Side-chain swaps in a nanobody against a Bacteroidota histidine phosphatase family protein

Target sequence: MKELYLIRHGETDLNKKGIVQGRGVNSSLNETGRRQAAQFHEQYKEAGFEKIYISSLLRTYESIEPFVQMDIPVERFAELDEISWGRHEGQVSGNSYREFHDLIKAWKQGQVSNRISGGESPLEVQERLQIFLKHLDQTEEKKVLICSHGRSMRILLCTLFNRTLQEMDAYPHHNLCLYVVRWDGHDARMIRENDLSHLHA

Starting nanobody: QVQLQESGGGLVQAGGSLRLSCAASGSLFSLYNFGWYRQAPGKEREFVAAIASSGITYYADSVKGRFTISRDNAKNTVYLQMNSLKPEDTAVYYCAVGSYGIYDLDYWGQGTQVTVSS

The predicted pose of the binder on its target:
């Protein structure tokens, strides 16, 4: 039985601009994001994390950087990366909304193999997250911190709770939001959902 | 967890102006992206304007130069100033909010009717 602390990385300047980042953009936290990371650390530095998992992307490392000096092992998994948004990563225009909305609508209708050209589908993200979960189930650590991204975390939650991917938007999220989940390798129980209590203005 | 309430809709003559307001409940308003969308009878909902948490704005081509989106973080309110209104602007206008990409919205308001008579 494991207790999983799932966080979305802290704010970046692209988040602040409303621009999707995806797997192919390796942005850093902005000042607000670093403050969010510090606030999470202040509240959870004594939670007793035995292991920390991050994606391959810099913003996840920076979100847990306050824990680095605490002798907690940190391991990178590319399987935890954000969904790839393909050609739309790092960009936005007033007229690109139709492609994004049509895609999101298709996903809600169950067409979870659809993707932006050059990107990933939710199904492809789930497949790589299942590789990470298989690894996690074989480890001995009981309380772990996992830092991932907005879309990947919601797909991970669907996977942990055995829900269809068309339900991923049912999970609220924010930069440095916290989900606490008890997981035995098969079944999950929600302990905390979208907890923002560590974040202060 | 965010609740949105639109107001300011109504009937207006072509060429006139209206200002829509979207009051948001909940914490962390300054961290959210907001958008205005509209749905005319028999049509799909379409993007009108958006404002990121940074204050950067985005507009559909059909409204550029006529509509202005703004936000007041102290009042937890987003505005849509609509000038030079046309009958084609007649629709239910929805406020929406999200914490990811500007077009990836988590919560929606109930909408407010705007009717532009010729």
């Amino acid at each position: 039985m494991k207790e999983l602390y799932l966080i979305r990385h802290g704010e970046t300047d692209l988040n602040k601009k409303g621009i999707v980042q995806g797997r192919g953009v390796n942005s850093s936290l902005n000042e607000t994001g670093r403050r969010q990371a510090a606030q999470f650390h202040e509240q959870y530095k004594e939670a007793g994390f035995e292991k920390i998992y991050i994606s391959s992307l810099l913003r996840t490392y920076e979100s847990i950087e306050p824990f680095v000096q605490m002798d907690i092992p940190v391991e990178r998994f590319a399987e935890l990366d954000e969904i790839s948004w393909g050609r739309h990563e790092g960009q936005v225009s007033g007229n690109s909304y139709r492609e994004f909305h049509d895609l999101i609508k298709a996903w809600k209708q169950g067409q979870v193999s659809n993707r932006i050209s050059g990107g990933e589908s939710p199904l492809e993200v789930q497949e790589r997250l299942q590789i990470f979960l298989k690894h996690l189930d074989q480890t001995e650590e009981k309380k772990v911190l996992i830092c991932s991204h907005g879309r990947s975390m919601r797909i991970l939650l669907c996977t942990l709770f055995n829900r269809t991917l068309q339900e991923m938007d049912a999970y609220p999220h924010h930069n440095l939001c916290l989900y606490v989940v008890r997981w035995d390798g098969h079944d999950a129980r929600m302990i905390r959902e979208n907890d923002l209590s560590h974040l202060h203005a | 967890q965010v609740q949105l309430q639109e107001s300011g809709g109504g009937l207006v003559q072509a060429g006139g102006s209206l200002r829509l307001s979207c009051a948001a409940s909940g914490s962390l308003f300054s961290l959210y992206n907001f958008g205005w969308y509209r749905q005319a009878p028999g049509k799909e909902r379409e993007f009108v304007a958006a404002i990121a948490s940074s204050g950067i704005t985005y507009y559909a081509d059909s409204v550029k130069g006529r509509f202005t989106i703004s936000r007041d973080n102290a009042k937890n309110t987003v505005y849509l100033q609509m000038n030079s209104l046309k009958p084609e602007d007649t629709a239910v206008y929805y406020c929406a909010v999200g914490s990811y990409g500007i077009y990836d919205l988590d919560y929606w308001g109930q909408g407010t009717q705007v009717t532009v008579s010729s």

The target was a histidine phosphatase family protein from Bacteroidota, possibly a single domain of it. The site included a pocket lined by Val20, Glu82, Trp85 and His173, with Arg151 and Arg154 nearby. Around it lay the stretch from Asn15 to Gly18, a largely hydrophobic patch of Val92, Tyr97 and Phe100, and an edge at His174. The nanobody reached the pocket and patch with CDR3, target Lys16 and Lys17 with CDR2, and the edge with CDR1.

All structures here were modeled, so read every effect on binding as a prediction rather than a measurement. Numbering is sequential along each chain, not an antibody scheme. Each candidate was made from and compared with the reference, meaning the best design up to that point.

Swapping serine 54 to aspartate and tyrosine 100 to isoleucine made predicted binding much weaker. In CDR2, Ser54 had hydrogen-bonded to the backbone of target Lys16. In CDR3, Tyr100 had filled the pocket and hydrogen-bonded to target Glu82 and Trp85. The candidate could not be placed reliably, so its contacts were unknown. Isoleucine lacks tyrosine's reach and hydroxyl, a plausible cause, though the aspartate may have contributed.

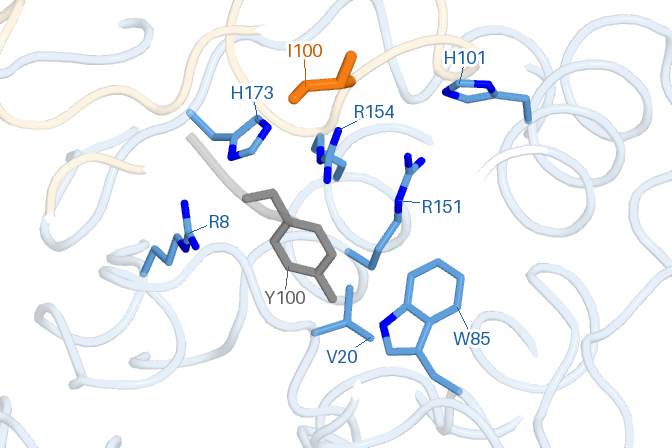
Tyrosine 100 to isoleucine, overlaid on the reference pose, with the old side chain gray, the new one orange and target residues including Val20, Trp85 and His173 blue. Throughout, dashed lines are the polar contacts of just the one model drawn; the text counts only contacts that most of the models share.

The model said that isoleucine 102 to threonine greatly weakened the interface. This CDR3 residue had rested against target Gly18, their backbones joined by a hydrogen bond, and no dependable binding mode emerged after the swap. Threonine keeps the branched shape but adds a hydroxyl, which suggested that polarity was unwelcome here.

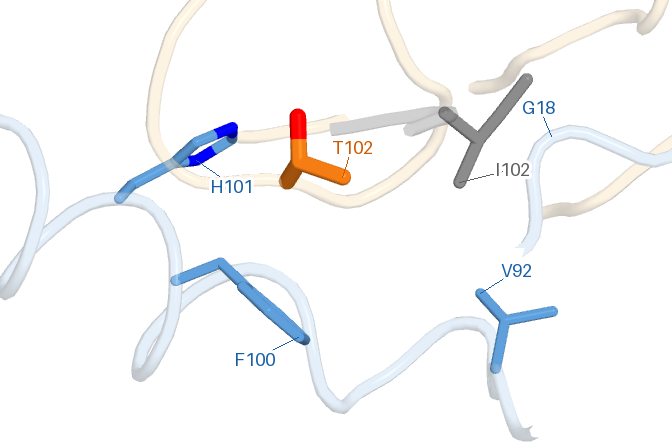
Isoleucine 102 to threonine, overlaid on the reference pose near target Gly18, Val92 and Phe100.

Tyrosine 100 to arginine with leucine 105 to tyrosine gave a much worse predicted binder. Leu105 in CDR3 had made no consistent contact, and the candidate's position was uncertain. Arginine would bring a positive charge near target Arg8, Arg151 and Arg154 while giving up the ring, although the effects of the swaps could not be separated.

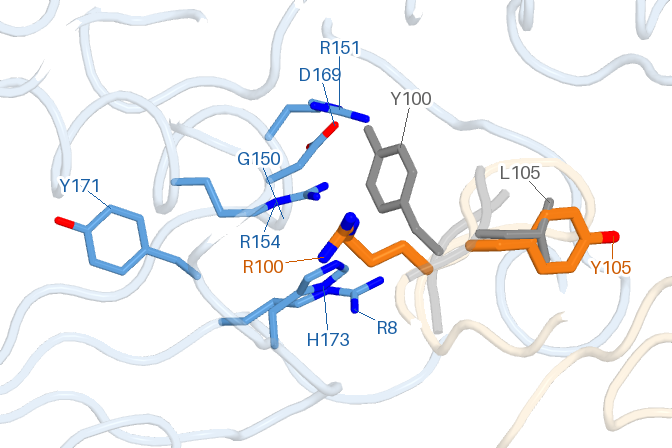
Tyrosine 100 to arginine and leucine 105 to tyrosine, overlaid on the reference pose near target Arg8, Arg151 and Arg154.

Changing isoleucine 102 to leucine made computed binding much weaker. The fit against target Gly18 gave way to no clear arrangement. Leucine matches isoleucine in size and is similarly hydrophobic, but it branches one carbon farther out, so shape probably mattered as well as polarity.

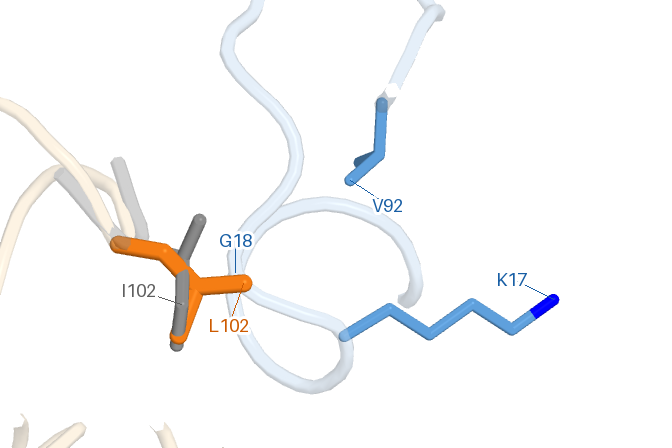
Isoleucine 102 to leucine beside target Lys17, Gly18 and Val92.

According to the model, leucine 31 to phenylalanine with tyrosine 107 to arginine weakened the interface severely. Leu31 in CDR1 had only grazed target Glu11 and Gln36, and Tyr107 in CDR3 had only brushed target Pro172. The candidate found no convincing placement, and such light contacts did not explain so large a loss.

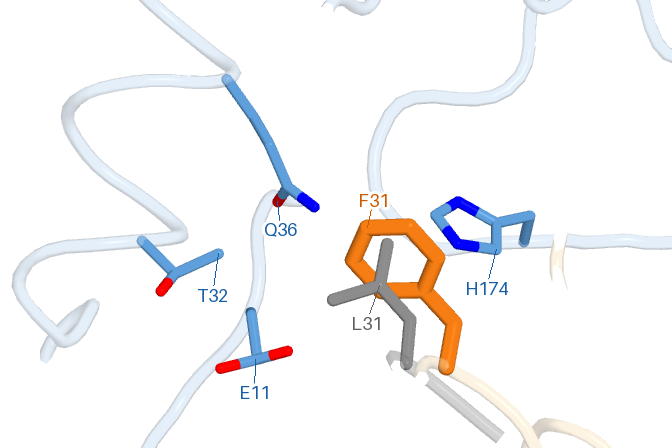
Leucine 31 to phenylalanine near target Glu11, Gln36 and His174.

Tyrosine 100 to arginine with aspartate 104 to glutamate: a much worse binder, by prediction. Asp104 in CDR3 had formed salt bridges with target Arg151 and Arg154. Glutamate keeps that charge on a longer arm, but the complex was too uncertain to show whether the bridges survived. Arginine in the pocket was again a suspect, though it had not been tested alone.

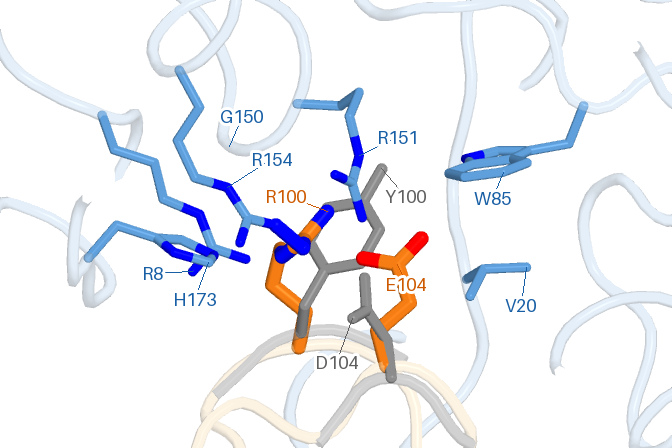
Tyrosine 100 to arginine and aspartate 104 to glutamate among target Trp85, Arg151, Arg154 and His173.

Leucine 31 to phenylalanine on its own made predicted binding much weaker. Again there was no trustworthy placement, so this swap was enough to do the damage without the change at binder position 107. A rigid ring may have been hard to accommodate, but the leucine's faint contacts offered no explanation.

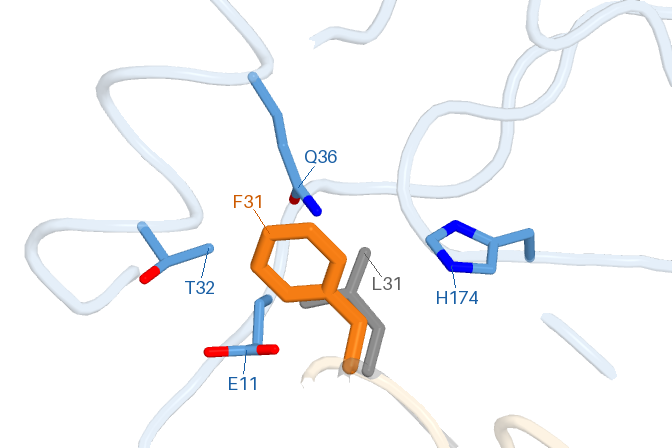
Leucine 31 to phenylalanine with target Glu11, Thr32, Gln36 and His174.

The model said that isoleucine 56 to asparagine with serine 99 to threonine weakened the interface. Ile56 in CDR2 had lain against target Lys17, which asparagine hardly reached, although binder Ser54 picked up contact there. In CDR3, Thr99 kept the hydrogen bond to the backbone of target His173 but traded the bond to its side chain for one to Arg8. Either the thinner packing or that trade could have been responsible.

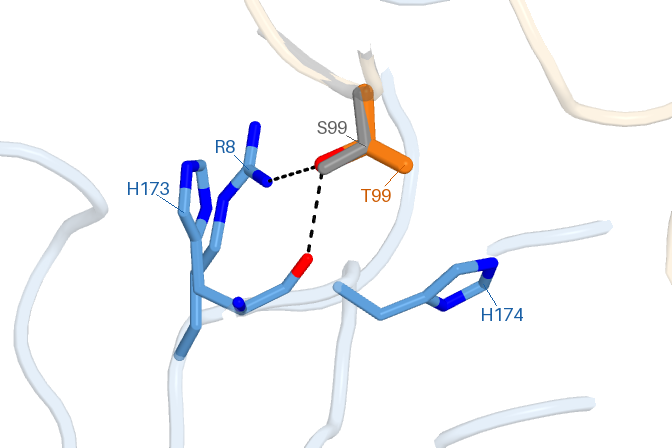
Serine 99 to threonine beside target Arg8, His173 and His174.

Serine 54 to glycine with isoleucine 102 to valine gave a better predicted binder, which became the reference. Gly54 kept the backbone hydrogen bond to target Lys16 while shedding serine's other contacts. Val102 held on to target Gly18 and also packed against Val92. Valine is both nonpolar and branched at the beta carbon, whereas threonine and leucine each lack one of those traits, which may be why it was accepted. The gain could not be assigned to either swap alone.

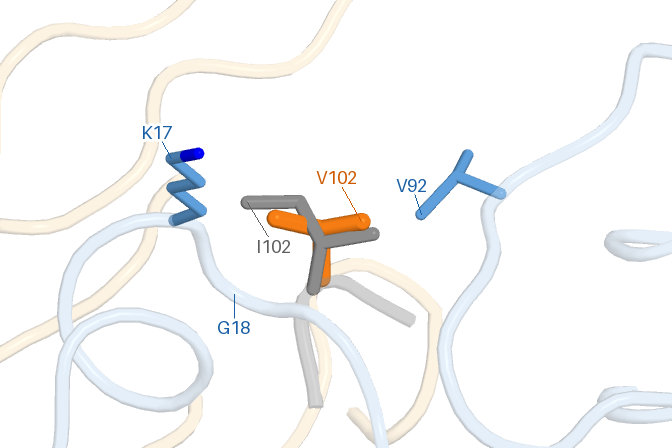
Isoleucine 102 to valine beside target Lys17, Gly18 and Val92.

Swapping tyrosine 100 to proline made modeled binding much weaker, and the nanobody had no well-defined position. Proline could hardly replace the ring's packing or its hydrogen bonds to target Glu82 and Trp85, and it may also have distorted CDR3.

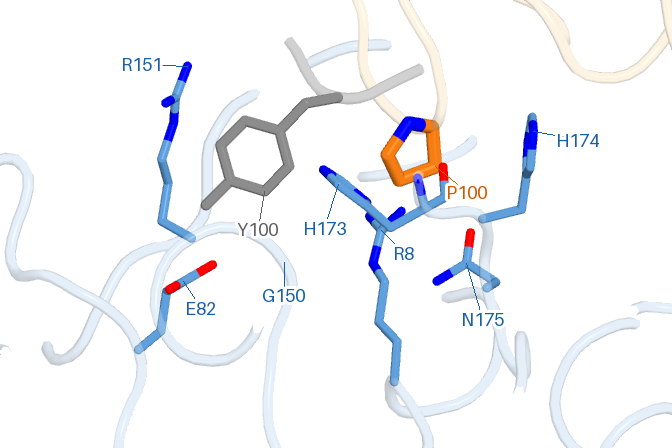
Tyrosine 100 to proline, overlaid on the reference pose near target Glu82, Arg151 and His173.

In the model, asparagine 33 to tyrosine weakened the interface sharply. Asn33 in CDR1 had scarcely met target Gly18, whereas tyrosine packed against it and hydrogen-bonded to the backbone of Asn15. Binder Tyr100 also gained pocket contacts, while binder Tyr103 lost touch with target Ser96. These changes did not account for the drop, a reminder that added contacts need not improve a design.

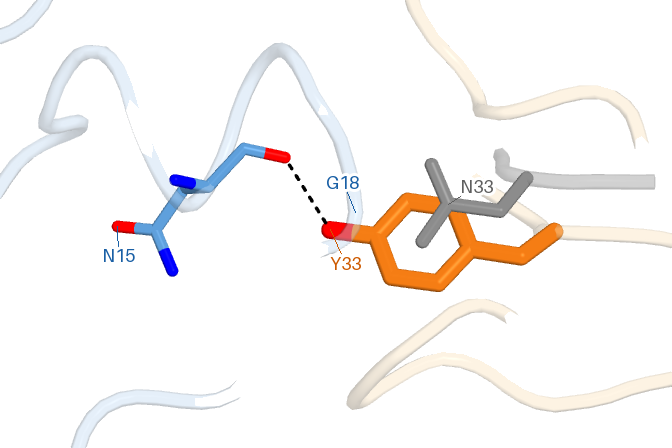
Asparagine 33 to tyrosine beside target Asn15 and Gly18.

Tyrosine 32 to phenylalanine: a worse predicted binder. Both rings packed against target His174 from CDR1. The tyrosine had hydrogen-bonded to that histidine in the starting design, hinting at a role for its hydroxyl, but that bond was absent from the current reference, so the cause remained unclear.

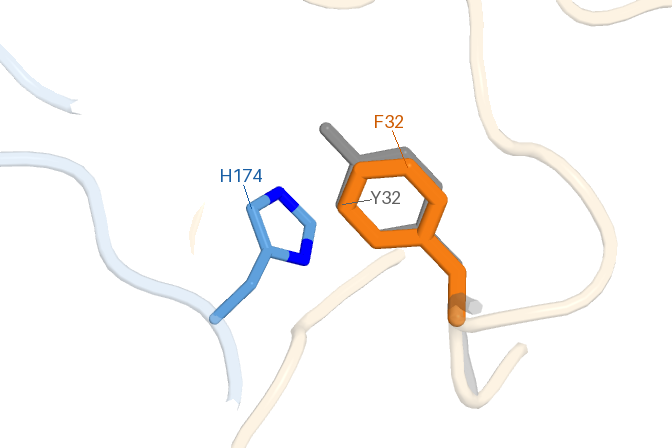
Tyrosine 32 to phenylalanine beside target His174.

Changing tyrosine 100 to glutamate made predicted binding weaker. Glutamate formed a salt bridge with target Arg154 and hydrogen-bonded to His173 and the backbone of Arg151, but it lost Val20 and Trp85 and sat near the like charge of Glu82. The new polar contacts may explain why it cost less than proline had, while still falling short of tyrosine.

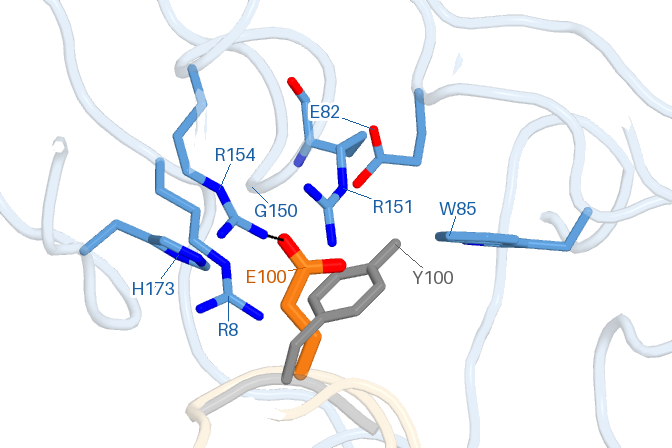
Tyrosine 100 to glutamate among target Glu82, Arg151, Arg154 and His173.

The model said that alanine 52 to serine with tyrosine 103 to phenylalanine strengthened the interface, and both swaps joined the reference. Ser52 in CDR2 stayed against target Lys17 and added a hydrogen bond to the backbone of Lys16. Phe103 in CDR3 covered target Val92, Ser96, Tyr97 and Phe100 just as tyrosine had, so that hydroxyl appeared dispensable. The new bond was a plausible source of the gain, but neither swap was tested separately.

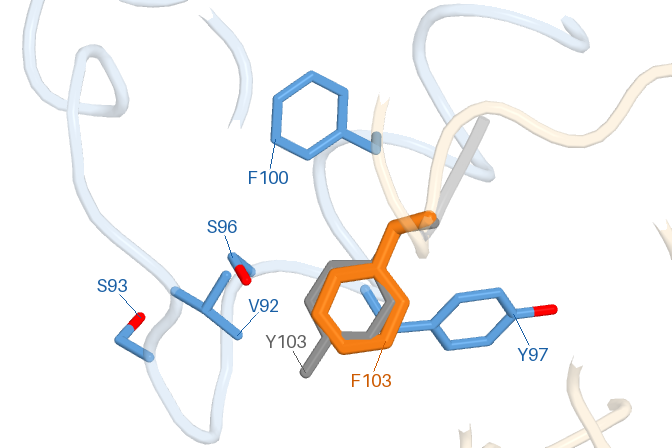
Tyrosine 103 to phenylalanine beside target Val92, Ser96, Tyr97 and Phe100.

Aspartate 106 to tyrosine produced a worse binder in the prediction. Asp106 in CDR3 had formed a salt bridge with target Arg154, despite lying near Asp169. Tyrosine instead leaned on target Pro172 and hydrogen-bonded to the backbone of His173, while contacts shifted at binder Tyr37, Tyr100 and Phe103. The charge pair was probably worth more than its replacements.

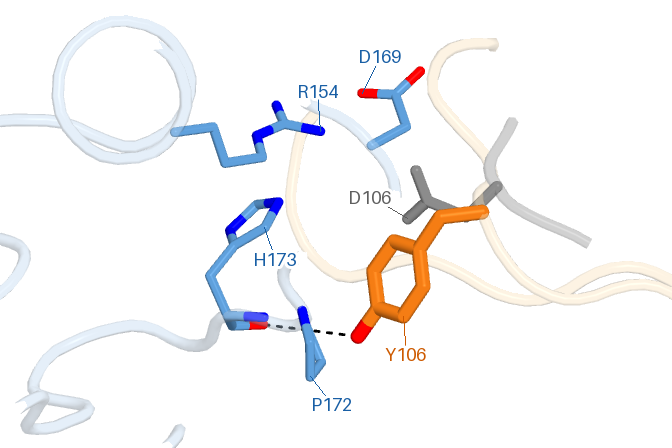
Aspartate 106 to tyrosine near target Arg154, Asp169, Pro172 and His173.

Swapping serine 53 to lysine made predicted binding stronger, and this candidate became the reference. Ser53 in CDR2 had made only glancing contact with target Asn15 and Lys16. Lysine packed along both, reached a salt bridge with target Glu11 and hydrogen-bonded to Asn175. Its length and charge apparently outweighed the loss of a salt bridge between framework Glu44 and target Arg98.

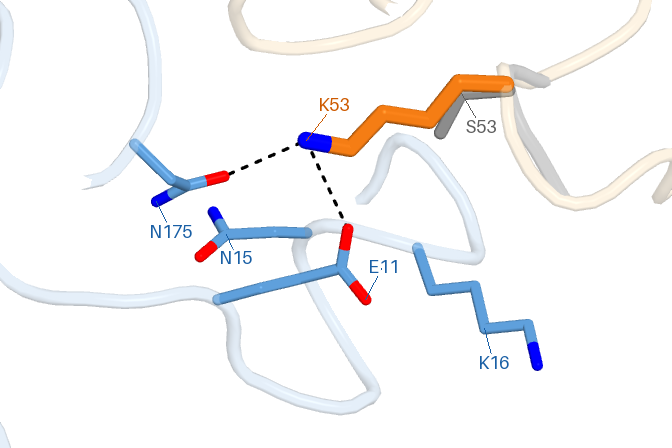
Serine 53 to lysine among target Glu11, Asn15, Lys16 and Asn175.

By the model's account, glycine 54 to alanine with tyrosine 100 to glycine greatly weakened the interface. Ala54 touched target Lys16 but lost the backbone hydrogen bond, and Gly100 left only a trace of contact with target His173. Binder Lys53 also lost packing against target Glu11 and Asn15. The vacated pocket was the likeliest cause, though the alanine may have added to it.

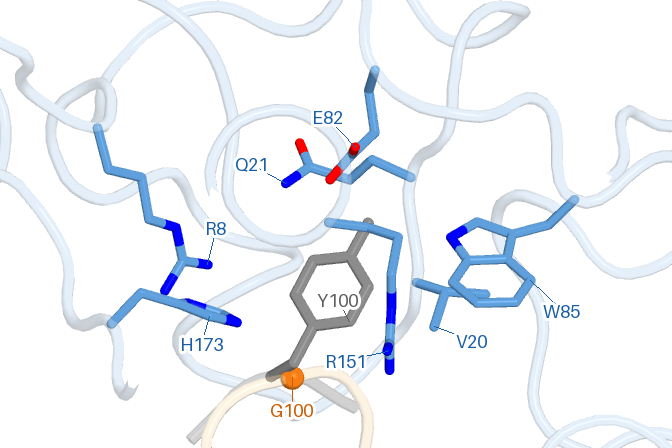
Tyrosine 100 to glycine among target Val20, Glu82, Trp85 and His173.

The best design overall carried serine 54 to glycine, isoleucine 102 to valine, alanine 52 to serine, tyrosine 103 to phenylalanine and serine 53 to lysine. It was predicted to bind far better than the start, with a confidently modeled interface.

Final sequence: QVQLQESGGGLVQAGGSLRLSCAASGSLFSLYNFGWYRQAPGKEREFVAAISKGGITYYADSVKGRFTISRDNAKNTVYLQMNSLKPEDTAVYYCAVGSYGVFDLDYWGQGTQVTVSS

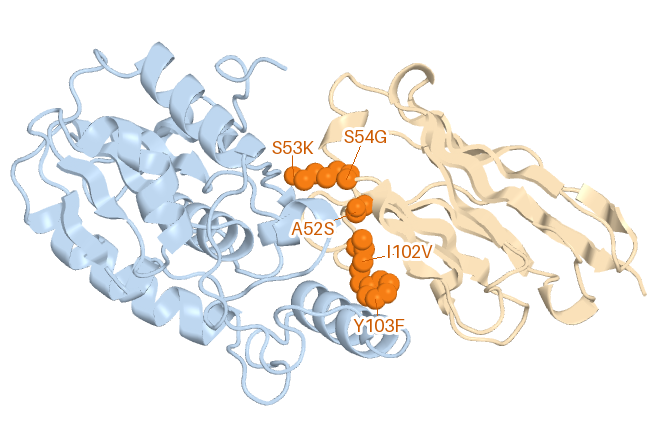
The whole final complex, with the target pale blue, the nanobody pale orange and side chains that differ from the start as orange spheres.

For this target, the predictions favored a CDR3 anchored by Tyr100, whose ring packed in the pocket and whose hydroxyl could reach target Glu82 and Trp85. Around it they favored a nonpolar, beta-branched residue at 102, an aromatic ring at 103 on the hydrophobic patch, and aspartates at 104 and 106 facing target Arg151 and Arg154. In CDR2, the preferred combination was Ser52 and Gly54 along the backbone of target Lys16, with a long, positive Lys53 reaching target Glu11.

The predictions argued against replacing binder Tyr100, putting threonine or leucine at 102, adding rings at 31 or 33, removing the hydroxyl at 32, or trading the charge at 106 for tyrosine. They also leaned toward keeping Ile56 and Ser99, although those were only changed together.